How does an antibody hold on to a surface crowded with arginine? The site on this target, a DUF3263 domain-containing protein from Mycolicibacterium, is mostly helical, with long, flexible, positively charged side chains surrounding a few nonpolar ones. Each arginine offers a tip that can pair with an acid or donate hydrogen bonds, and a stem that can lie against a ring. A binder has to repay the cost of stripping water from these groups.

Target sequence: MATLNDLEQRMLDLEREDWSTSPGGKELAIRERLGLRVMRYYQLLNRLITTEAALAYDPITVNRLLRIRDRRHEAREKARA

Starting antibody Fv: VH: EVKLHQSGAELVNPGASVKISCKAPGYSITKFEVEWVKQRPGHGLEWIGEIDPYLGKTNYNEKFKDKATFTADTSSNTAYMQLSSLTSDDSAVYYCAKDDVVYWGQGTTVTVSS VL: DIELTQSPSSMYASLGERVTITCKASQDIDEFLNWFQQKPGKSPKTLIYHADELQDGVPSRFSGSGSGQDYSLIISSLEFEDMGIYYCLQTFDDTFTFGGGTKLELK

Co-folded model of the target and the binder:
Amino acid sequence: MATLNDLEQRMLDLEREDWSTSPGGKELAIRERLGLRVMRYYQLLNRLITTEAALAYDPITVNRLLRIRDRRHEAREKARA
Amino acid sequence: EVKLHQSGAELVNPGASVKISCKAPGYSITKFEVEWVKQRPGHGLEWIGEIDPYLGKTNYNEKFKDKATFTADTSSNTAYMQLSSLTSDDSAVYYCAKDDVVYWGQGTTVTVSS
Amino acid sequence: DIELTQSPSSMYASLGERVTITCKASQDIDEFLNWFQQKPGKSPKTLIYHADELQDGVPSRFSGSGSGQDYSLIISSLEFEDMGIYYCLQTFDDTFTFGGGTKLELK
């Protein structure tokens, strides 16, 4: 059974936290806690949420992130009309 | 829309130093890394390095390690790059940038004269 | 340092033509590649980040593709305002590096 490495788990655990009252706080946490560049984090996260291992680890967070990504893609396509 | 604002053009003597500023109005400088880029005709574009103003961490391209110094002042919400011991090779347009060089400042022209 | 080789170094193209510019990296850069455009006397403007993500405000005629070492910027139908110099940038390594540029001129 494929499982997430430590970094992948910590990325999803960070996404599970509530950042709605801390604008920019997630990006600081990415750099401070994970030691990742923010742009690298989001590219890795976008790949991670499409894996079966990520879905198995935290299905609620992964499904939420997939819905957000799909809504963003749809909105950008409409804006480019 | 993200806009990065840099200080104005500089005309300086060889051997002197210059300090270029970079601001992002509406954004705290502590919430992103600030990148620095050099552009000269015939030498293309070169990444100088970056500073994380919150963590205080710097990463310099080895080529510029003895030339450039990055600082940030959170009280004025401003990032700086200082270039030292200026020579004619330092005459260039210098940019600050954000988000792995996705957003660019307007550029600061530095001209090193005799 | 990772070397980026752009092809062609310059080209002429007609309005409405499909234009393809390539960027080859000296090693696998895992899609950590940006494309930007620079017009004379202006600061650079990012078109594409992460190989294929179109930056907000960039016309949909621009697209990016590629993986591993081989990347492309595509303009589906060239417009007059697309003249300028195009650069790729890798952000995979601790030291970022740029391609040498591709000058695009109207025929």

Every structure and every effect on binding described here comes from a computational model's assessment of the interface, and none is measured. Numbering runs sequentially along each chain. Binder residues are marked HC (heavy chain) or LC (light chain), and unmarked residues belong to the target.

In the starting model, HC Glu35, Glu50 and Asp100 form salt bridges with Arg37, which sits in a target loop. HC Asp52 pairs with Arg31, and LC Asp30 with Arg47. LC Tyr49 and His50 lie against Met39, while LC Phe32 rests on Arg40 and Gln43. Each round edits the best design so far and is compared with it.

Round 1 makes LC E31T, in CDR-L1, and the design is predicted to bind more tightly. LC Glu31 only grazes Gln43 and Arg47, whereas the threonine hydrogen-bonds to Gln43. A short polar side chain seems better placed here than a long acid that finds no firm partner. The edit is kept.

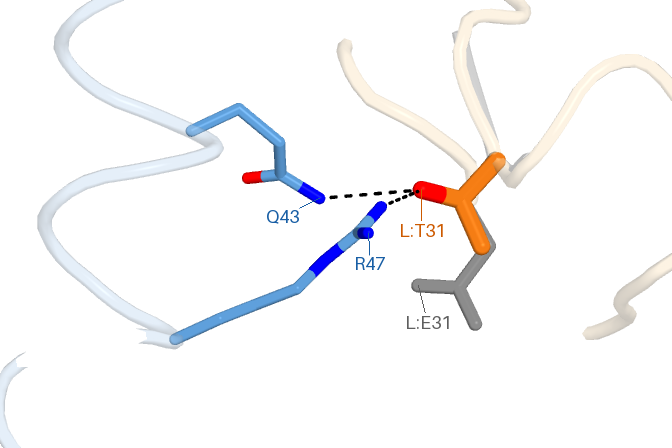
LC E31T beside Gln43 and Arg47, with the old side chain in gray, the new one in orange and the target's residues in blue. Only one of the repeated predictions is pictured each time, with dashes for its possible hydrogen bonds; the text goes by what most predictions agree on, which may be fewer bonds.

In round 2, HC D52E in CDR-H2 is expected to hurt. The glutamate preserves the salt bridge with Arg31 and also leans against that residue, but its neighbors shift. HC Lys31 loses its hydrogen bonds to the Pro23 backbone and to Arg31, and HC Leu55 moves off Arg31 toward Leu28. The extra methylene may disturb a fit that the aspartate already has. HC Asp52 stays.

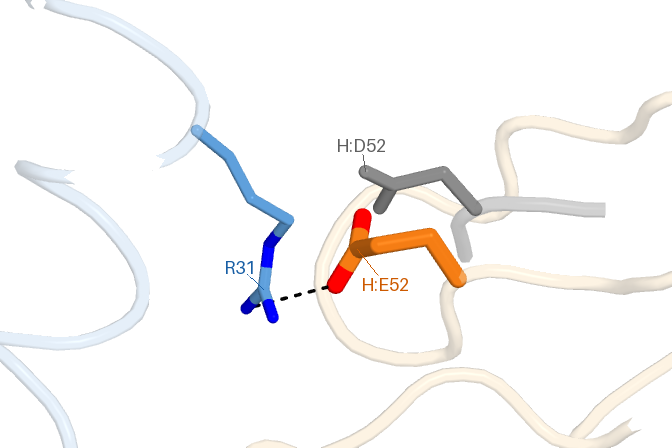
HC D52E with the target's Arg31.

Round 3 combines HC K31Q + LC T31E, and predicted binding is about the same. In CDR-H1, the glutamine retains a backbone hydrogen bond to Arg31 but gives up the lysine's contacts with Pro23 and Gly24. The restored LC Glu31 again only brushes Gln43 and Arg47. The contacts do not explain why these losses, including the reversal of round 1, cost so little. Neither edit is adopted.

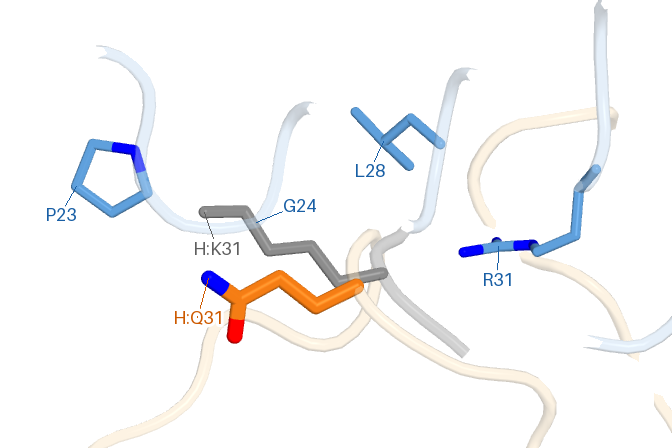
HC K31Q near Pro23, Gly24, Leu28 and Arg31.

With LC F32Q in round 4, the design is more likely to bind, by the model. The CDR-L1 phenylalanine covers Arg40, Gln43 and Leu44, while the glutamine touches only Arg40. Hydrogen bonds go too, from LC His50 to Gln43 and from the backbones of LC Thr91 and Phe92 to Arg40. In exchange, LC Asp30 gains a salt bridge with Arg40 alongside the one with Arg47. Removing the ring plausibly lets Arg40 turn toward the acid, a trade that appears worth the lost contacts. This becomes the best design so far.

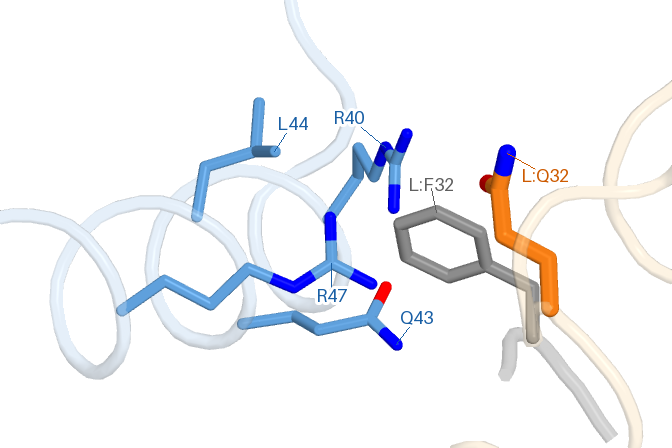
LC F32Q among Arg40, Gln43, Leu44 and Arg47.

Round 5 brings HC D100Q + LC D30I, predicted to bind far more weakly. Before the edits, HC Asp100 in CDR-H3 pairs with Arg37 and touches Met39, and LC Asp30 pairs with Arg40 and Arg47. Afterward the model cannot place the antibody reliably, so there are no new contacts to read. Losing negative charge in separate parts of the site is a likely cause, though the blame cannot be divided. Both aspartates remain.

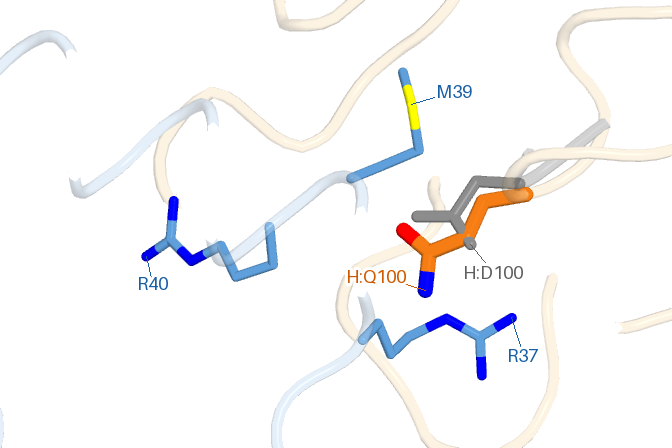
HC D100Q laid onto the earlier design's pose, with Arg37, Met39 and Arg40.

HC E50W + LC D30N, in round 6, is expected to hurt badly. The CDR-H2 tryptophan hardly reaches Arg37, where the glutamate had a salt bridge, and HC Glu35 loses its bridge to Arg37 as well. LC Asn30 makes a backbone hydrogen bond to Gln43 but no longer pairs with Arg40 or Arg47. Asparagine has roughly the shape of aspartate without the charge, and new hydrogen bonds from LC Gln32 and Thr91 seem a poor substitute for the ion pairs. The pair is dropped.

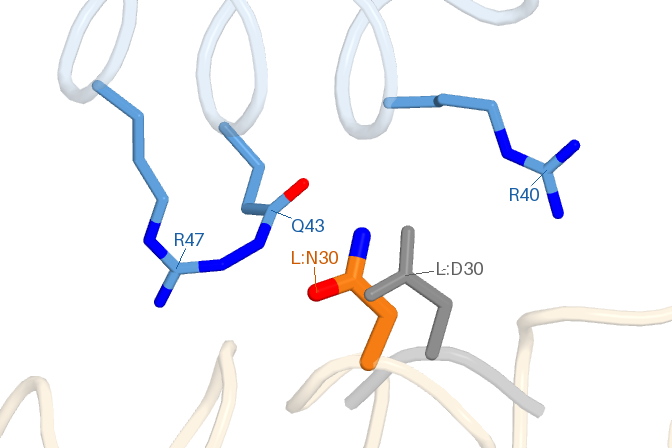
LC D30N with Arg40, Gln43 and Arg47.

Round 7 tries LC D30W + LC Q32S, leaving the design much less likely to bind, by the model. No dependable pose emerges. The edits replace the acid serving Arg40 and Arg47 with a bulky ring and shorten the side chain lying against Arg40. Every variant lacking LC Asp30 has fared poorly, which suggests that its charge matters, although each carries a second edit. These edits are discarded.

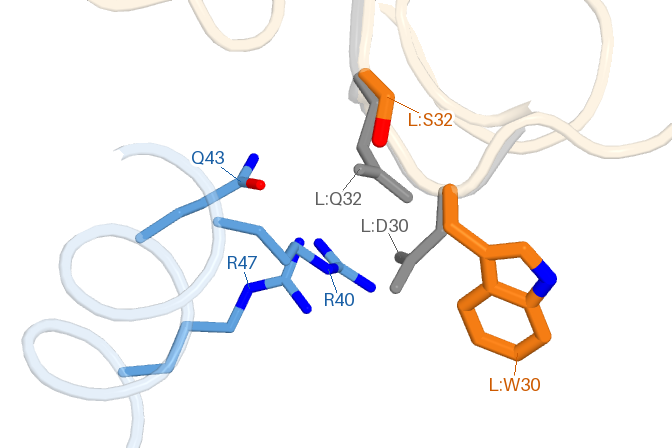
LC D30W + LC Q32S laid onto the earlier design's pose, near Arg40, Gln43 and Arg47.

In round 8, LC T31G + LC Q32F is predicted to bind more weakly. LC Thr31, which by now hydrogen-bonds to Gln43 and Arg47, becomes a glycine with no lasting contact. The returning phenylalanine lies on Arg40 and Gln43, and the hydrogen bonds from LC His50 and Thr91 come back, but LC Asp30 loses Arg40. This mirrors round 4, though the missing threonine may contribute too. The best design so far is unchanged.

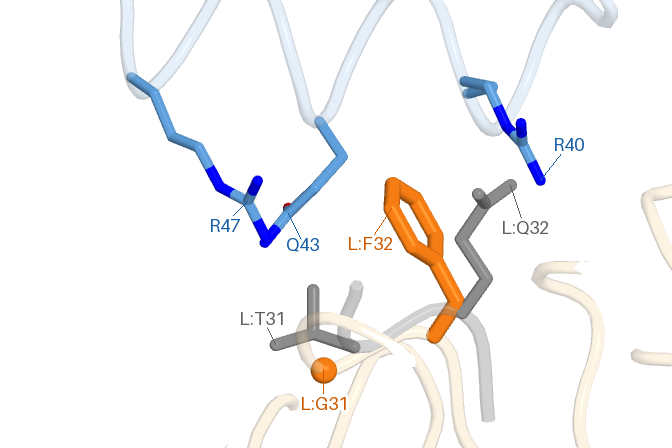
LC T31G + LC Q32F with Arg40, Gln43 and Arg47.

HC K31L, in round 9, leaves predicted binding essentially level. The leucine gives up the hydrogen bond to the Pro23 backbone and settles against Gly24 and Leu28, while HC Tyr54 picks up Glu32. The backbone hydrogen bond to Arg31 survives. Nonpolar contact seems to make up for the lost polar one, and the edit is not carried forward.

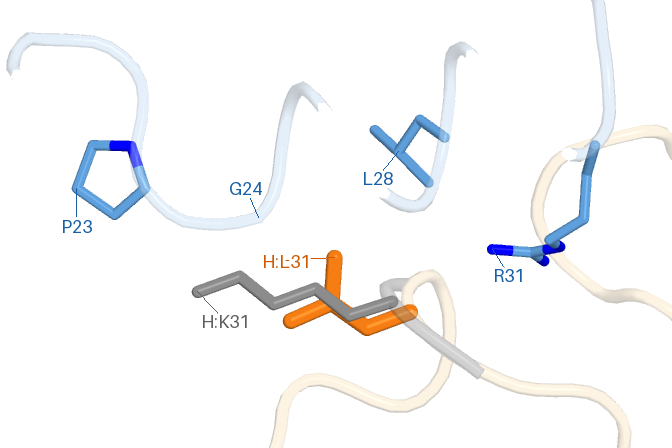
HC K31L beside Pro23, Gly24, Leu28 and Arg31.

Round 10 makes LC T31D, with no clear change in expected binding. The threonine's hydrogen bonds give way to a salt bridge with Arg47 and a backbone hydrogen bond to Gln43. The shorter acid engages where glutamate did not, but Arg47 already has LC Asp30 as a partner, so more charge may add little. LC Thr31 is retained.

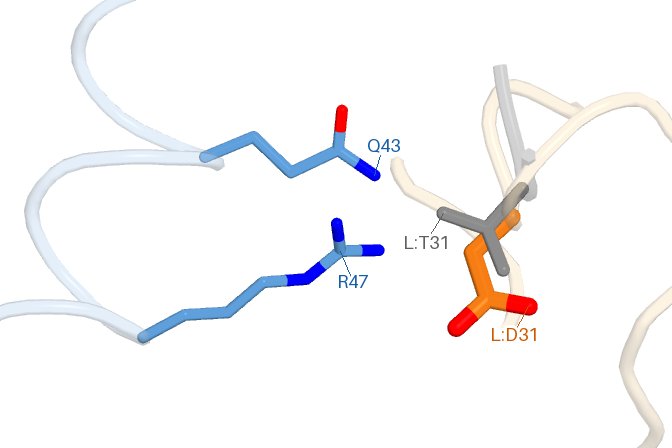
LC T31D with Gln43 and Arg47.

Round 11 introduces LC Y49K, a framework edit beside CDR-L2, and the design is predicted to bind much more weakly. Like the tyrosine, the lysine touches Met39. However, hydrogen bonds disappear between LC His50 and the Met39 backbone, LC Leu54 and Arg80, and HC Lys31 and Pro23. A broad ring probably seats the methionine better than a flexible chain does, and a positive charge may be unwelcome among so many arginines. The tyrosine stays.

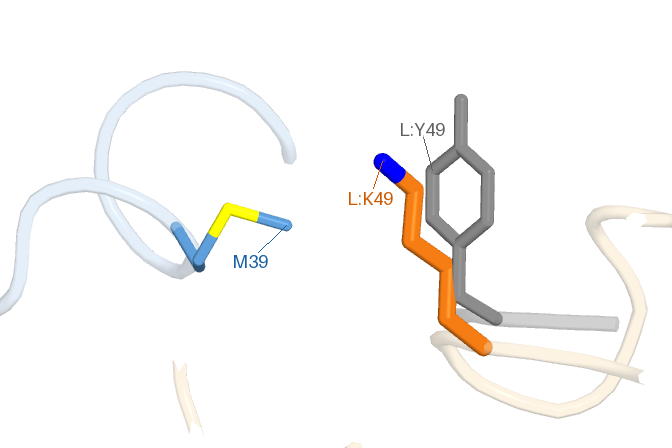
LC Y49K against Met39.

LC Q32E + LC H50L, in round 12, makes binding far less likely, by the model. The glutamate turns simple contact with Arg40 into a salt bridge. The CDR-L2 leucine still touches Gln43 but loses the histidine's packing against Met39 and its hydrogen bond to that backbone, and LC Leu54 loses its bond to Arg80. The weakened hold on Met39 is a plausible cause, though crowding an acid next to LC Asp30 could also cost. Neither edit is kept.

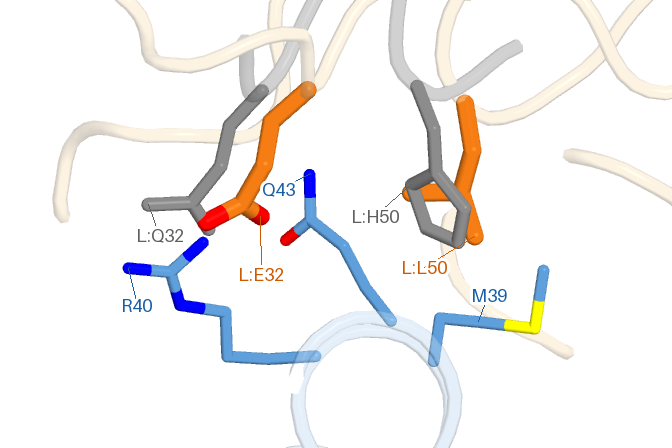
LC Q32E + LC H50L around Met39, Arg40 and Gln43.

In round 13, HC E33W + HC E35Q in CDR-H1 is expected to hurt severely, and the model finds no convincing arrangement of the complex. Beforehand, HC Glu33 only skims Arg31 and Arg37, while HC Glu35 forms a salt bridge with Arg37. Lost charge around Arg37, the tryptophan's bulk, or both could be responsible. The glutamates are left in place.

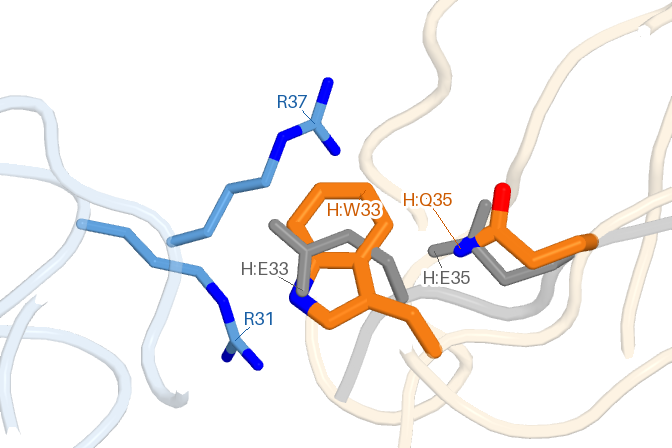
HC E33W + HC E35Q near Arg31 and Arg37.

Round 14 makes HC V102T in CDR-H3, and predicted binding holds about steady. Valine and threonine are similar in shape, and each has only marginal contact with Met39. The hydrogen bond from HC Lys31 to Pro23 drops out at no evident cost. This peripheral position seems indifferent to the added hydroxyl, and the valine remains.

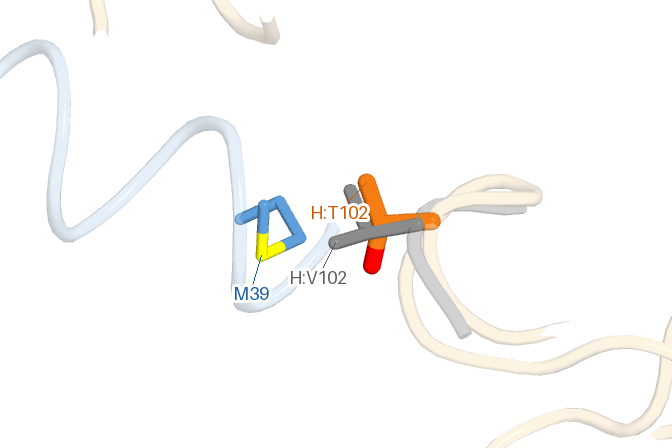
HC V102T near Met39.

With HC D52Y + LC Y49H in round 15, the design is predicted to bind more weakly. HC Tyr52 lies against Leu28 and Arg31 and hydrogen-bonds to the arginine, whose salt bridge passes to HC Glu33, while HC Thr30 loses its backbone bond to Arg31. LC His49 scarcely meets Met39, and the hydrogen bonds from LC His50 and Leu54 vanish as in round 11. Both positions have already suffered from substitution alone, so either edit could contribute. Both are set aside.

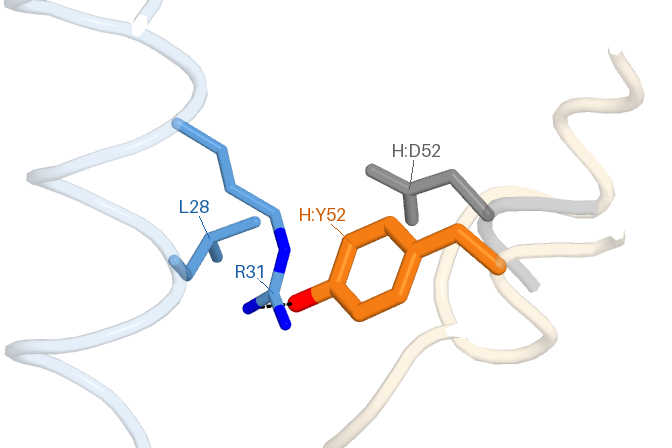
HC D52Y with Leu28 and Arg31.

LC Q32Y, in round 16, is expected to hurt greatly. The tyrosine spreads over Arg40 and Gln43, and LC Phe92 regains its backbone hydrogen bond to Arg40. But LC Asp30 loses its salt bridge with Arg40, and LC His50 and Leu54 lose their hydrogen bonds to Met39 and Arg80. Like phenylalanine, this ring appears to keep Arg40 from the acid, and it may also unsettle CDR-L2. LC Gln32 stays.

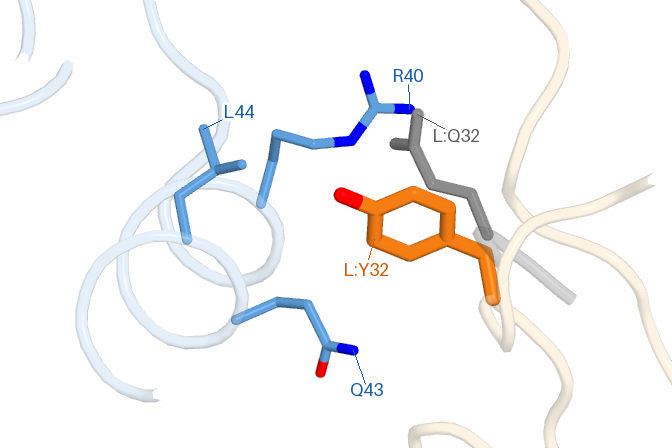
LC Q32Y among Arg40, Gln43 and Leu44.

Round 17 pairs HC K31W + HC Y54K, and the design is predicted to bind more tightly. The tryptophan retains the lysine's contacts with the Pro23 backbone, Gly24 and Arg31, and also rests against Pro23 itself. In CDR-H2, HC Lys54 touches Leu28 as the tyrosine did, and HC Leu55 now joins it there. The indole can cover a proline while still donating a hydrogen bond, which may explain the gain, but neither edit is tested alone. Both are kept.

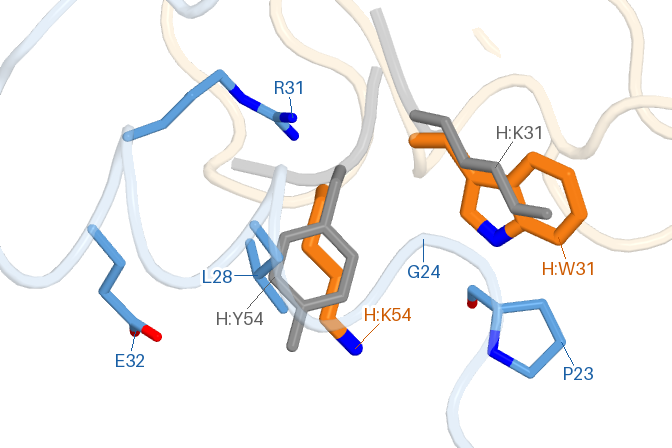
HC K31W + HC Y54K with Pro23, Gly24, Leu28, Arg31 and Glu32.

The best design overall carries HC K31W + HC Y54K + LC E31T + LC F32Q. It is predicted to bind far more tightly than the start, and the model is confident in its interface, where HC Glu33 also pairs with Arg37 and LC Asp56 with Arg76.

Final design: VH: EVKLHQSGAELVNPGASVKISCKAPGYSITWFEVEWVKQRPGHGLEWIGEIDPKLGKTNYNEKFKDKATFTADTSSNTAYMQLSSLTSDDSAVYYCAKDDVVYWGQGTTVTVSS VL: DIELTQSPSSMYASLGERVTITCKASQDIDTQLNWFQQKPGKSPKTLIYHADELQDGVPSRFSGSGSGQDYSLIISSLEFEDMGIYYCLQTFDDTFTFGGGTKLELK

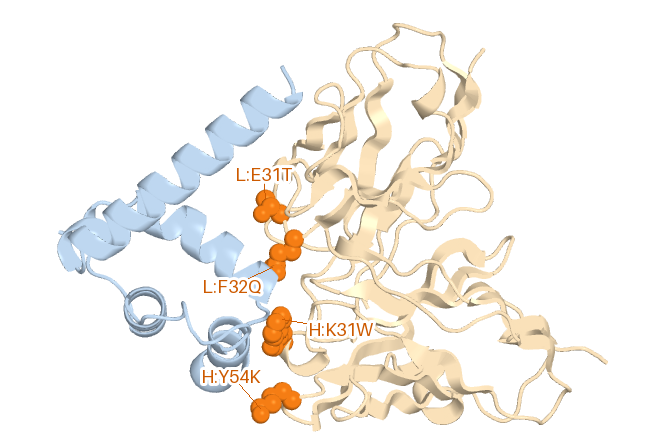
The whole final complex, with the target in pale blue, the binder in pale orange and the side chains that differ from the start as orange spheres.

The predictions favor a binder that meets this target's arginines with well-placed acids: HC Glu33, Glu35, Glu50 and Asp100 around Arg37, the short HC Asp52 at Arg31, and LC Asp30 between Arg40 and Arg47. Support for the Arg37 cluster and LC Asp30 comes from paired edits, so their individual shares are uncertain. Next to that aspartate, the model prefers a short polar residue such as threonine at LC 31 and glutamine at LC 32. Met39 is best served by LC Tyr49 and His50, offering rings and a hydrogen bond to its backbone. HC 31 is permissive, and tryptophan there, together with HC Lys54, gives the best predicted fit over Pro23, Gly24 and Leu28.

The predictions argue against stripping the central acids, lengthening HC 52, putting a ring at LC 32 or placing lysine at LC 49. They favor contacts that leave the neighboring salt bridges and backbone hydrogen bonds intact over simply covering more of the target.